Editing an antibody Fv against a beta-galactosidase C-terminal domain

The surface covered by the antibody was a patchwork of loops, strand edges and a short helix on a beta-galactosidase C-terminal domain-containing protein from Planctomycetota. All structures and binding outcomes here were computed, and none was checked by experiment.

Target sequence: MIEEGTWAWLEIGESDLFAGPLPESVACSAFANRELYLVLANYGQAPASVETSGKYVPVAEPSAAGATRWDLEARSLRILRRCDV

Starting Fv: VH: EVQLQESGPSLVKPSQTLSLTCSVTGDSITKISNNWIRKFPGNKLEYMGYILVVGYTEYNPSLKSRISITRDTSKNQYYLQLNSVTTEDTATYYCARGRRVYGLQYWGQGTTLTVSS VL: DVLMTQTPLSLPVSLGDQASISCRSSQSLLYSNGNNYLEWYLQKPGQSPKLLIYKASNRASGVPDRFSGSGSGTDFTLKISRVEAEDLGVYYCFQNYDTPYTFGAGTKLELK

The predicted pose of the binder on its target:
């Protein structure tokens, strides 16, 4: 799941999907159909934070309030879905 | 140096479809948002929508289902299609690019579209 | 939608004056990362809009230091310390905090 091509990960991490550069320990994969999903993986030994350009909800918590800040524990992964507008 | 240039017709009849092209040189369209903005007579600006790296699009709800933004990464071009135009779609159309946190740094020259019988 | 209200809509000045343009948003533009997603653009007649300020207070490359942006949350100001002839045109604030992104109605800076 996180093992997308290196080139695709670099392009996604520099895109407008994020409010700023991703932490070096964080990789992202994005999947788009009628909805947009982000997979954020923290490879690092320390927590990292990611800020998305728009609001998302965790796929595991679809009724959660949309958020733009995502804290990732060390060696953890989150899957997010873009909130409908 | 990054350059954007709009191309397409200058006159379209009501009920027809507007199709515009933004040609981008000096940077890849796959990294950042590719945007369309228009300016109405009277100087009102309207953000129309964008297309992102994975082909994800978001559109201004005011354009409902009339708008489509697409791209061709091999030509480094992106496109605007606006269906069922009326005289209220008369405007100057701009393509624009930039990273969200740094603003829209690059704009095309604009292309003026008149919708008239 | 986030409504952007600019005041004044017309601002007559003499060259050398200080000018101040206000922009108010209907909701906060401040993200938890500390950034305000508010931009200022200038459009001169016959030209495309040109970015002046991003993140409320940062000048874009090549923009003279007589331009400054300030404010946070819902209230933002663009100031020009000494207006020059090349500064005349229509100024727009723009929010890229949430879609659809929206412009203010514009402020025409013009000679008295």
């Amino acid at each position: 799941m996180i093992e997308e091509g290196t080139w695709a990960w670099l392009e996604i991490g520099e895109s407008d999907l994020f409010a700023g550069p991703l932490p070096e320990s964080v990789a992202c994969s994005a999947f788009a159909n009628r909805e947009l999903y982000l997979v954020l993986a923290n490879y690092g030994q320390a927590p990292a934070s990611v800020e998305t350009s728009g609001k998302y909800v965790p796929v595991a918590e679809p009724s959660a309030a949309g958020a733009t800040r995502w804290d990732l524990e060390a060696r953890s992964l989150r899957i997010l879905r873009r909130c409908d507008v | 140096e990054v350059q954007l240039q709009e191309s397409g017709p200058s006159l379209v009849k009501p009920s027809q479809t507007l199709s515009l092209t933004c040609s981008v040189t000096g940077d890849s369209i796959t990294k950042i948002s590719n945007n369309w903005i228009r300016k109405f007579p009277g100087n009102k600006l309207e953000y129309m929508g964008y297309i992102l790296v994975v082909g994800y699009t978001e559109y201004n709800p005011s354009l409902k289902s009339r708008i489509s933004i697409t791209r061709d990464t091999s030509k480094n071009q992106y496109y605007l299609q606006l269906n069922s135009v009326t005289t209220e779609d008369t405007a100057t159309y701009y393509c624009a690019r930039g990273r969200r946190v740094y603003g829209l740094q690059y704009w095309g020259q604009g292309t003026t579209l008149t919708v008239s019988s | 939608d986030v409504l952007m209200t600019q005041t004044p809509l017309s601002l007559p000045v003499s060259l050398g004056d200080q000018a101040s343009i206000s922009c108010r948003s209907s909701q906060s533009l401040l993200y938890s990362n500390g950034n305000n997603y508010l931009e200022w653009y200038l459009q001169k007649p016959g030209q495309s809009p040109k970015l002046l300020i991003y993140k409320a207070s940062n000048r874009a490359s090549g923009v003279p230091d007589r331009f400054s942006g300030s404010g946070s949350g819902t209230d933002f100001t663009l100031k020009i310390s000494r207006v020059e002839a090349e500064d005349l045109g229509v100024y727009y604030c723009f929010q890229n905090y949430d879609t659809p992104y929206t412009f203010g109605a514009g402020t025409k800076l013009e000679l008295k």

Numbering runs sequentially along each chain. Antibody residues are marked heavy or light, and the others belong to the target. Each mutant was compared with the parent, the best design up to that point.

Initially, heavy Lys31 and heavy Glu58 formed salt bridges with Glu14 and Arg82. Heavy Ser33 and heavy Arg100 hydrogen-bonded to Asp16, heavy Tyr56 rested against Leu36, and light Tyr31 and light Asn33 met Glu51.

Heavy E58L left predicted affinity essentially unchanged. This CDR-H2 position traded its Arg82 salt bridge for nonpolar contact with Val85 as the Fv shifted, perhaps an even exchange. The parent was kept.

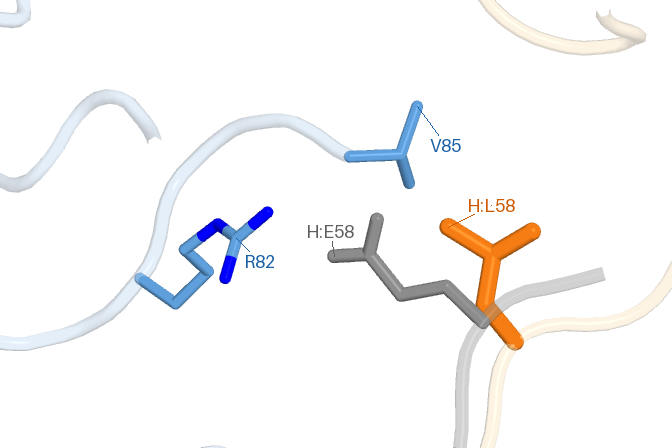
Heavy E58L is shown near Arg82 and Val85, with the old side chain gray, the new one orange and target residues blue. Throughout, dashed lines are the polar contacts of just the one model drawn; a bond that most other predictions lack is treated as absent in the text.

Heavy Y56R + light Y31A + light S32T was predicted to bind far worse. No reliable binding mode emerged. Removing the rings that lay against Leu36, Glu51 and Thr68 may have cost too much contact, though no edit was isolated.

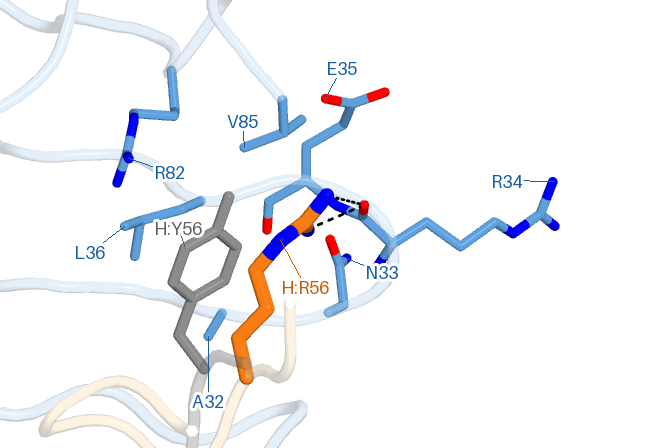
Heavy Y56R is shown near Glu35, Leu36 and Arg82.

Heavy E58N + R100Q + V101E gave a predicted gain and became the parent. The Fv repositioned, and heavy Asn58 exchanged the salt bridge for contact with Asp84 and a hydrogen bond to the Val85 backbone. In CDR-H3, heavy Gln100 bonded to the Gly54 backbone instead of Asp16 and Ser53, while heavy Glu101 stayed against Ala19. Heavy Tyr50, heavy Tyr56 and light Thr99 gained hydrogen bonds to the target's C-terminal tail, possibly explaining the combined benefit.

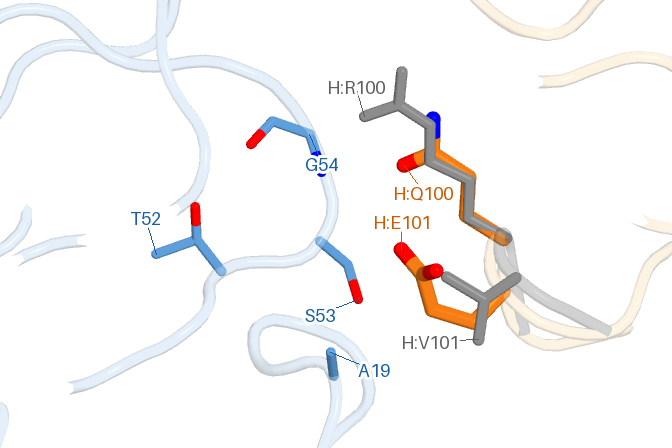
Heavy R100Q + V101E is shown near Ala19, Ser53 and Gly54, with the old binder overlaid on the new pose.

Heavy Y50Q + light Y31W underperformed in silico. Heavy Tyr50 had hydrogen-bonded to Arg82 and Asp84, whereas the shorter glutamine only grazed Arg82. The bulkier light Trp31 kept contact with Thr68 but not Lys55, and heavy Asn58 released the tail. Either edit could have been responsible.

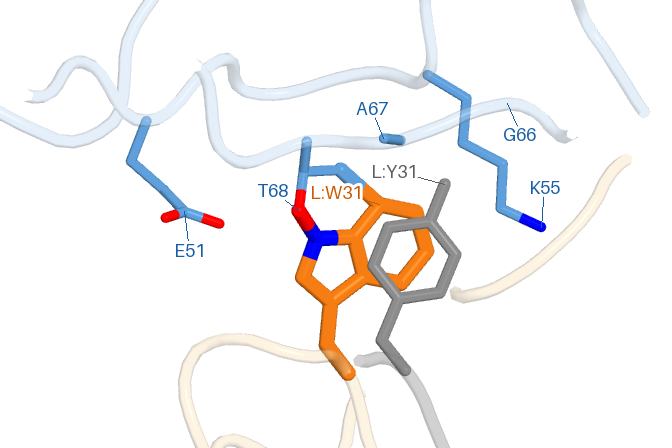
Light Y31W is shown near Glu51, Lys55 and Thr68.

Heavy Y56F + heavy Q100S + light Y97L produced a large predicted loss. Heavy Phe56 still lay against Glu35, Leu36 and Arg82 but lacked the hydroxyl that had bonded to Asp84. Heavy Ser100 bonded to Asp16 and Ser53 instead of Gly54, and light Leu97 lost a marginal touch on Lys55. Heavy Tyr50 and heavy Asn58 also let go of the tail, which may have contributed.

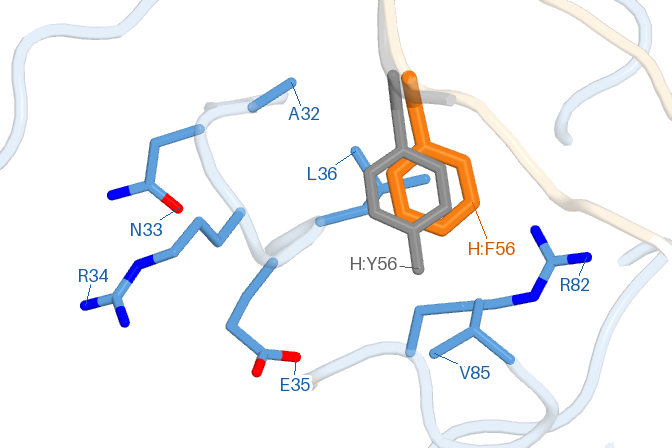
Heavy Y56F is shown near Glu35, Leu36, Arg82 and Val85.

Heavy I32H was expected to reduce affinity. Both side chains only brushed Asp16, so direct contact explained little. The larger, polar ring may have disturbed CDR-H1, since the Fv moved and lost contacts with Leu17 and Asp84.

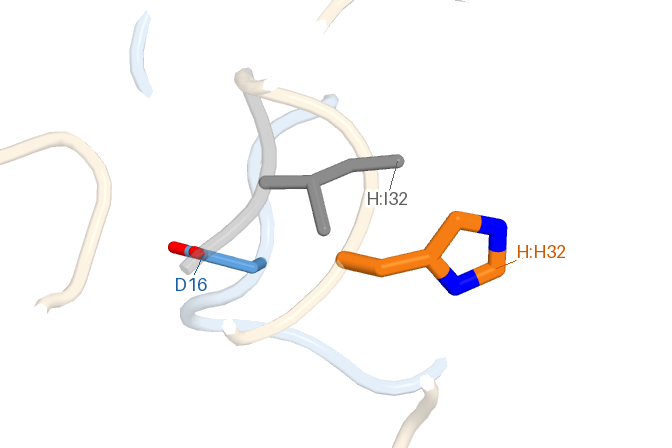
Heavy I32H is shown near Asp16.

Heavy L52I + light N33S + light P100S was predicted to bind worse. Heavy Ile52 left Arg82 and merely skimmed Leu17, the shorter light Ser33 lost the hydrogen bond to Glu51, and light Ser100 gave up a faint contact with Val85. A new bond from heavy Thr30 to Glu11 apparently did not compensate.

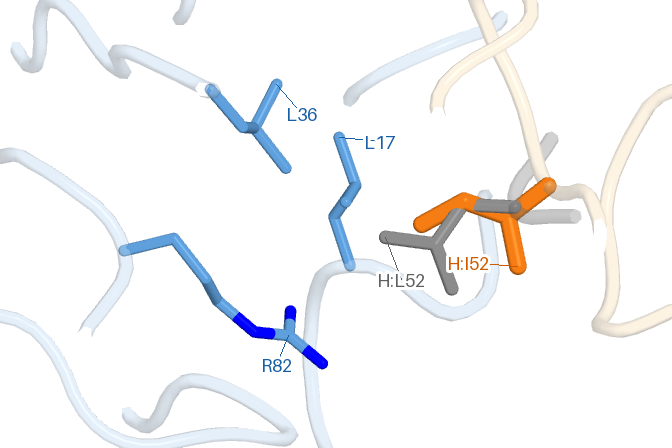
Heavy L52I is shown near Leu17, Leu36 and Arg82.

With heavy I32G + N58E + E101V, the predicted loss was severe. The mutant could not be placed reliably, so its contacts offered no explanation. Two edits restored starting residues beside the tail and Ala19, while glycine may have loosened CDR-H1.

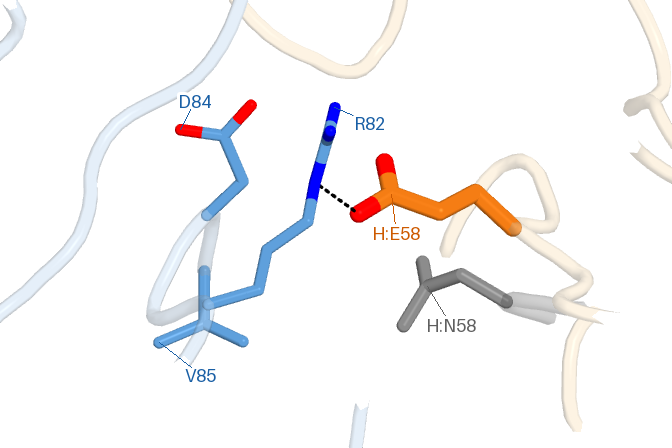
Heavy N58E is shown near Arg82, Asp84 and Val85.

Heavy L52Y + N58G underperformed the parent in silico. Heavy Tyr52 exchanged contact with Arg82 for hydrogen bonds to Asp16 and packing against Leu17. Heavy Gly58, lacking a side chain, no longer held the tail, and heavy Tyr50 lost its bonds to Arg82 and Asp84. These losses seemed to outweigh the gains.

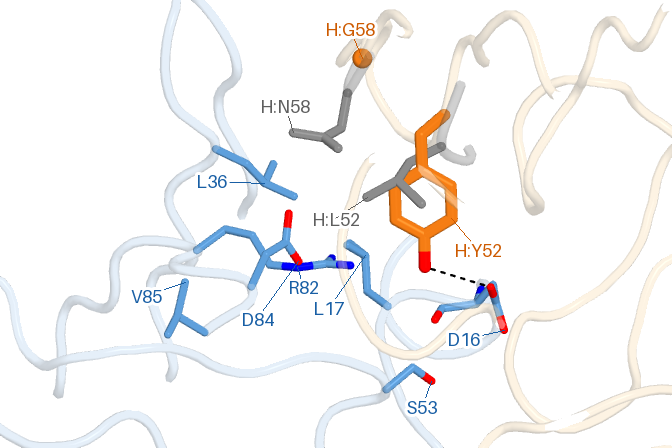
Heavy L52Y + N58G is shown near Asp16, Leu17, Arg82, Asp84 and Val85.

Heavy I32V + V53Y was expected to enhance affinity, and both edits were carried forward. Heavy Val32 remained peripheral to Asp16. Heavy Val53 had touched Ser15 and Leu17, whereas tyrosine reached Glu11 with a hydrogen bond and bonded to Asp16 through its backbone. Heavy Lys31 also settled against Glu11 and Ser15. Better coverage of the helix and adjoining loop plausibly offset hydrogen bonds lost elsewhere.

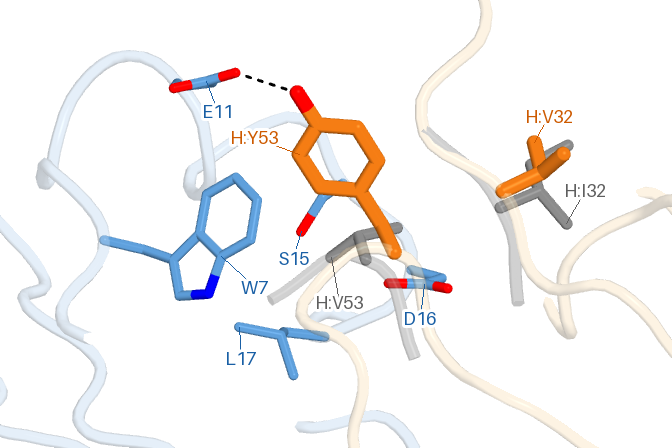
Heavy I32V + V53Y is shown near Trp7, Glu11, Ser15, Asp16 and Leu17.

Heavy Y53L brought a predicted loss. Leucine preserved the backbone bond to Asp16 but could not bond to Glu11. This single edit suggested that tyrosine's reach and polar tip mattered, and that a hydrophobic side chain alone was insufficient.

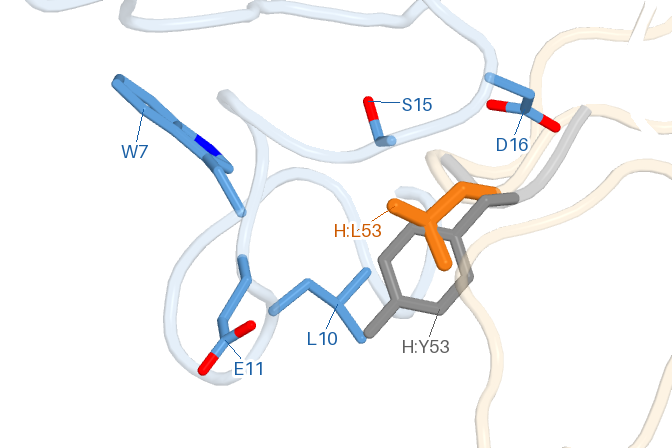
Heavy Y53L is shown near Trp7, Glu11 and Asp16.

Heavy L52D was expected to reduce affinity sharply. Leucine had lain against Asp16, and the mutant found no dependable binding mode. Placing one carboxylate beside another probably caused repulsion.

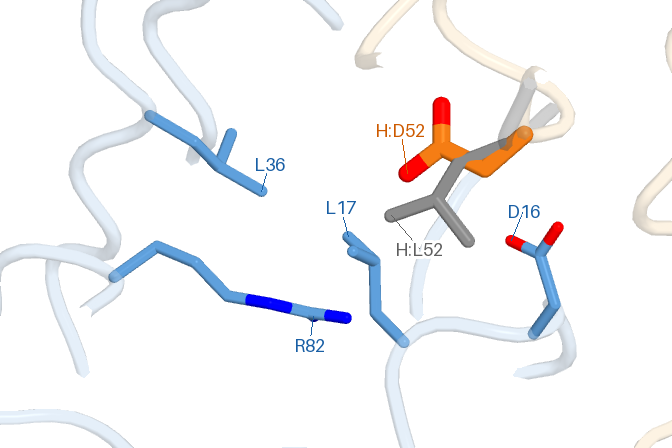
Heavy L52D is shown near Asp16, Leu17 and Arg82, with the mutant overlaid on the parent's pose.

Heavy Y53L + heavy R99E + light S32T underperformed badly in silico. No credible complex formed. Beyond the loss of heavy Tyr53, the mutant lacked heavy Arg99, which had bonded to the backbone of Glu14, Ser15 and Phe18 and lain against Asp16. Charge reversal beside this acidic loop was a likely cause, although light Ser32, a hydrogen-bond partner of Glu51, was also replaced.

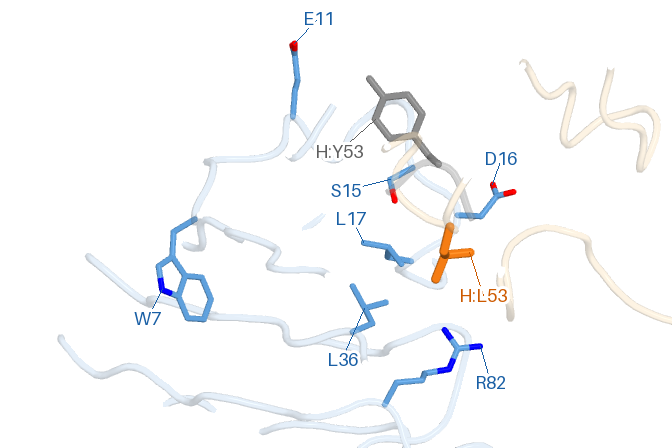
Heavy Y53L is shown near Trp7, Glu11, Ser15 and Asp16.

Heavy Q100K was predicted to bind about as well as the parent, which was retained. Lysine lay against Ser53 as glutamine had, but bonded to its backbone instead of its side chain. Heavy Arg99 gained a salt bridge with Glu14 while contacts with Asp84, Glu51 and Arg69 were lost, apparently in balance.

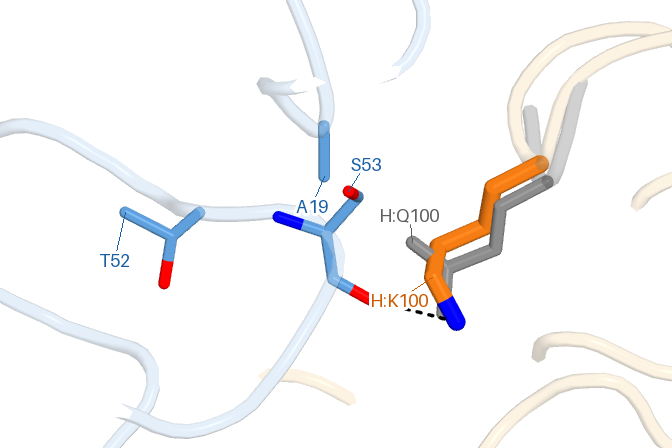
Heavy Q100K is shown near Ala19, Thr52 and Ser53.

For heavy G55P, the predicted loss was large. Neither residue made more than slight contact with the target's N-terminus, but proline restricts the backbone and may have distorted the CDR-H2 turn. The Fv shifted, losing contacts with Glu11, Ser53 and Ala19 and bringing heavy Glu101 close to the like-charged Glu51.

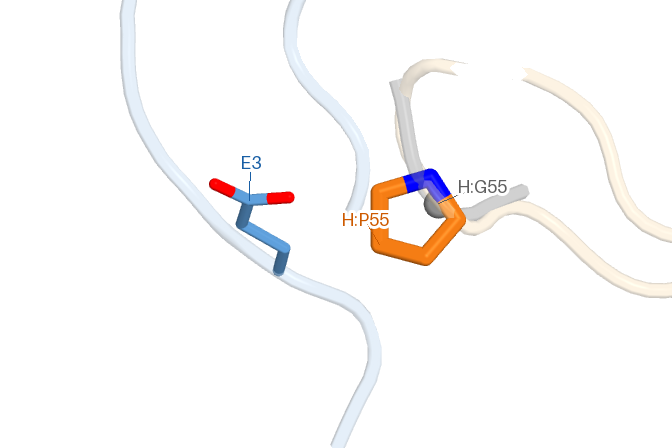
Heavy G55P is shown near Glu3.

Heavy Y50H outperformed the parent in silico and replaced it. Histidine gave up the hydrogen bond to Arg82 and made no lasting target contact, so the benefit was probably indirect. The smaller ring may have let the tail settle differently, as heavy Pro61 in the framework met Val85 and light Thr99 bonded to its backbone.

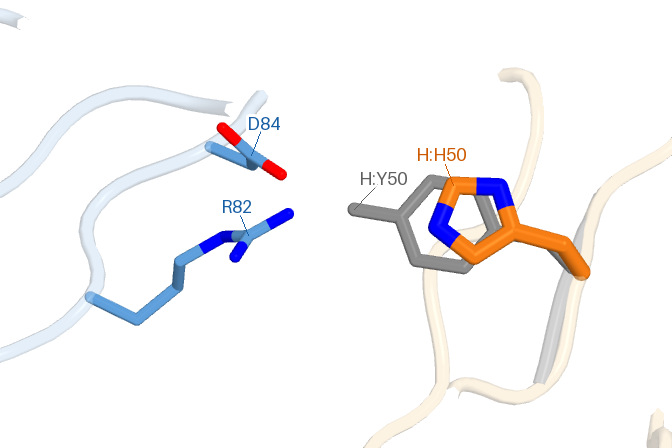
Heavy Y50H is shown near Arg82 and Asp84.

Light T99F was predicted to bind much worse. In CDR-L3, phenylalanine could not reproduce threonine's hydrogen bond to the Val85 backbone and only grazed the tail. Heavy Pro61 also lost Val85, suggesting that the ring was too bulky for a close fit.

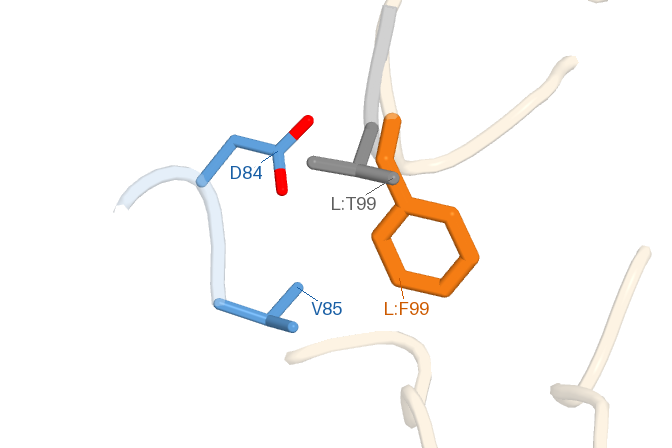
Light T99F is shown near Asp84 and Val85.

Heavy N58E gave a predicted gain and was kept. Glutamate exchanged asparagine's Asp84 contact and Val85 backbone bond for a salt bridge with Arg82 and packing against Val85. Light Thr99 likewise switched from hydrogen bonding to packing there. Glutamate may have suited this parent because heavy His50 had left Arg82 free, and its presence in the earlier triple mutant had evidently been a poor guide to its value alone.

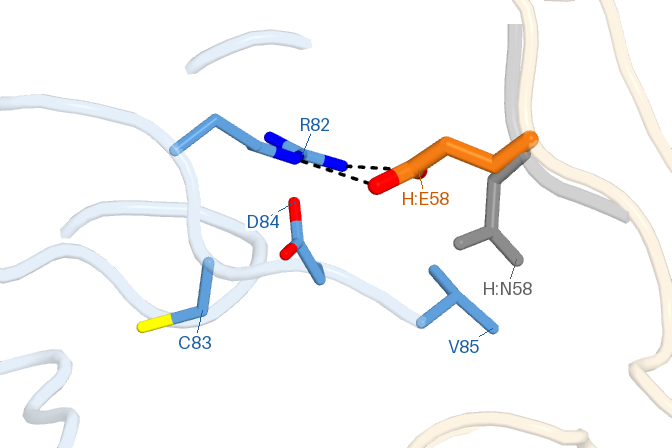
Heavy N58E is shown near Arg82, Asp84 and Val85.

This mutant was the best design overall, with a confidently modelled interface and far better predicted binding than the start. It carried heavy I32V + Y50H + V53Y + R100Q + V101E, with heavy position 58 back at glutamate and the light chain unchanged.

Final Fv: VH: EVQLQESGPSLVKPSQTLSLTCSVTGDSITKVSNNWIRKFPGNKLEYMGHILYVGYTEYNPSLKSRISITRDTSKNQYYLQLNSVTTEDTATYYCARGRQEYGLQYWGQGTTLTVSS VL: DVLMTQTPLSLPVSLGDQASISCRSSQSLLYSNGNNYLEWYLQKPGQSPKLLIYKASNRASGVPDRFSGSGSGTDFTLKISRVEAEDLGVYYCFQNYDTPYTFGAGTKLELK

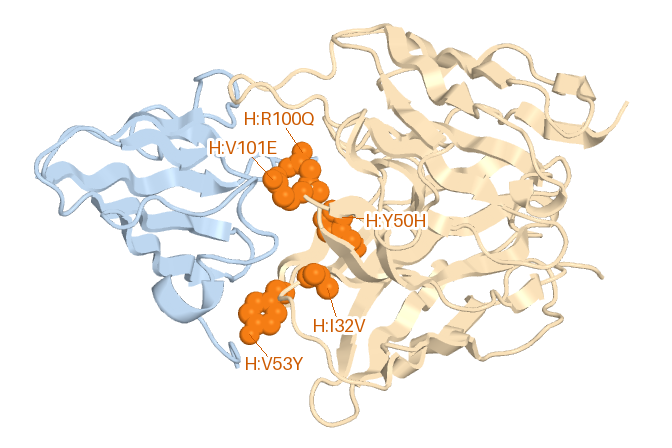
The final complex is shown with the target pale blue, the binder pale orange and side chains that differ from the start as orange spheres.

Overall, the predictions favored a binder that held the acidic loop around Asp16 and the C-terminal tail together. At the loop, they favored heavy Lys31, heavy Ser33 and heavy Arg99 for hydrogen bonding, uncharged leucine at heavy 52, and tyrosine at heavy 53, which finally lay against Trp7 and Ile12. Near the tail, they favored tyrosine at heavy 56 over Leu36, histidine at heavy 50 alongside glutamate at heavy 58 for Arg82, and a small threonine at light 99 against Val85. Light Tyr31, Ser32 and Asn33 supplied aromatic and polar contacts around Glu51, while heavy 100 accepted glutamine or lysine beside Ser53. The predictions argued against acidic side chains facing Asp16, proline at heavy 55, and bulky rings at heavy 32 or light 99.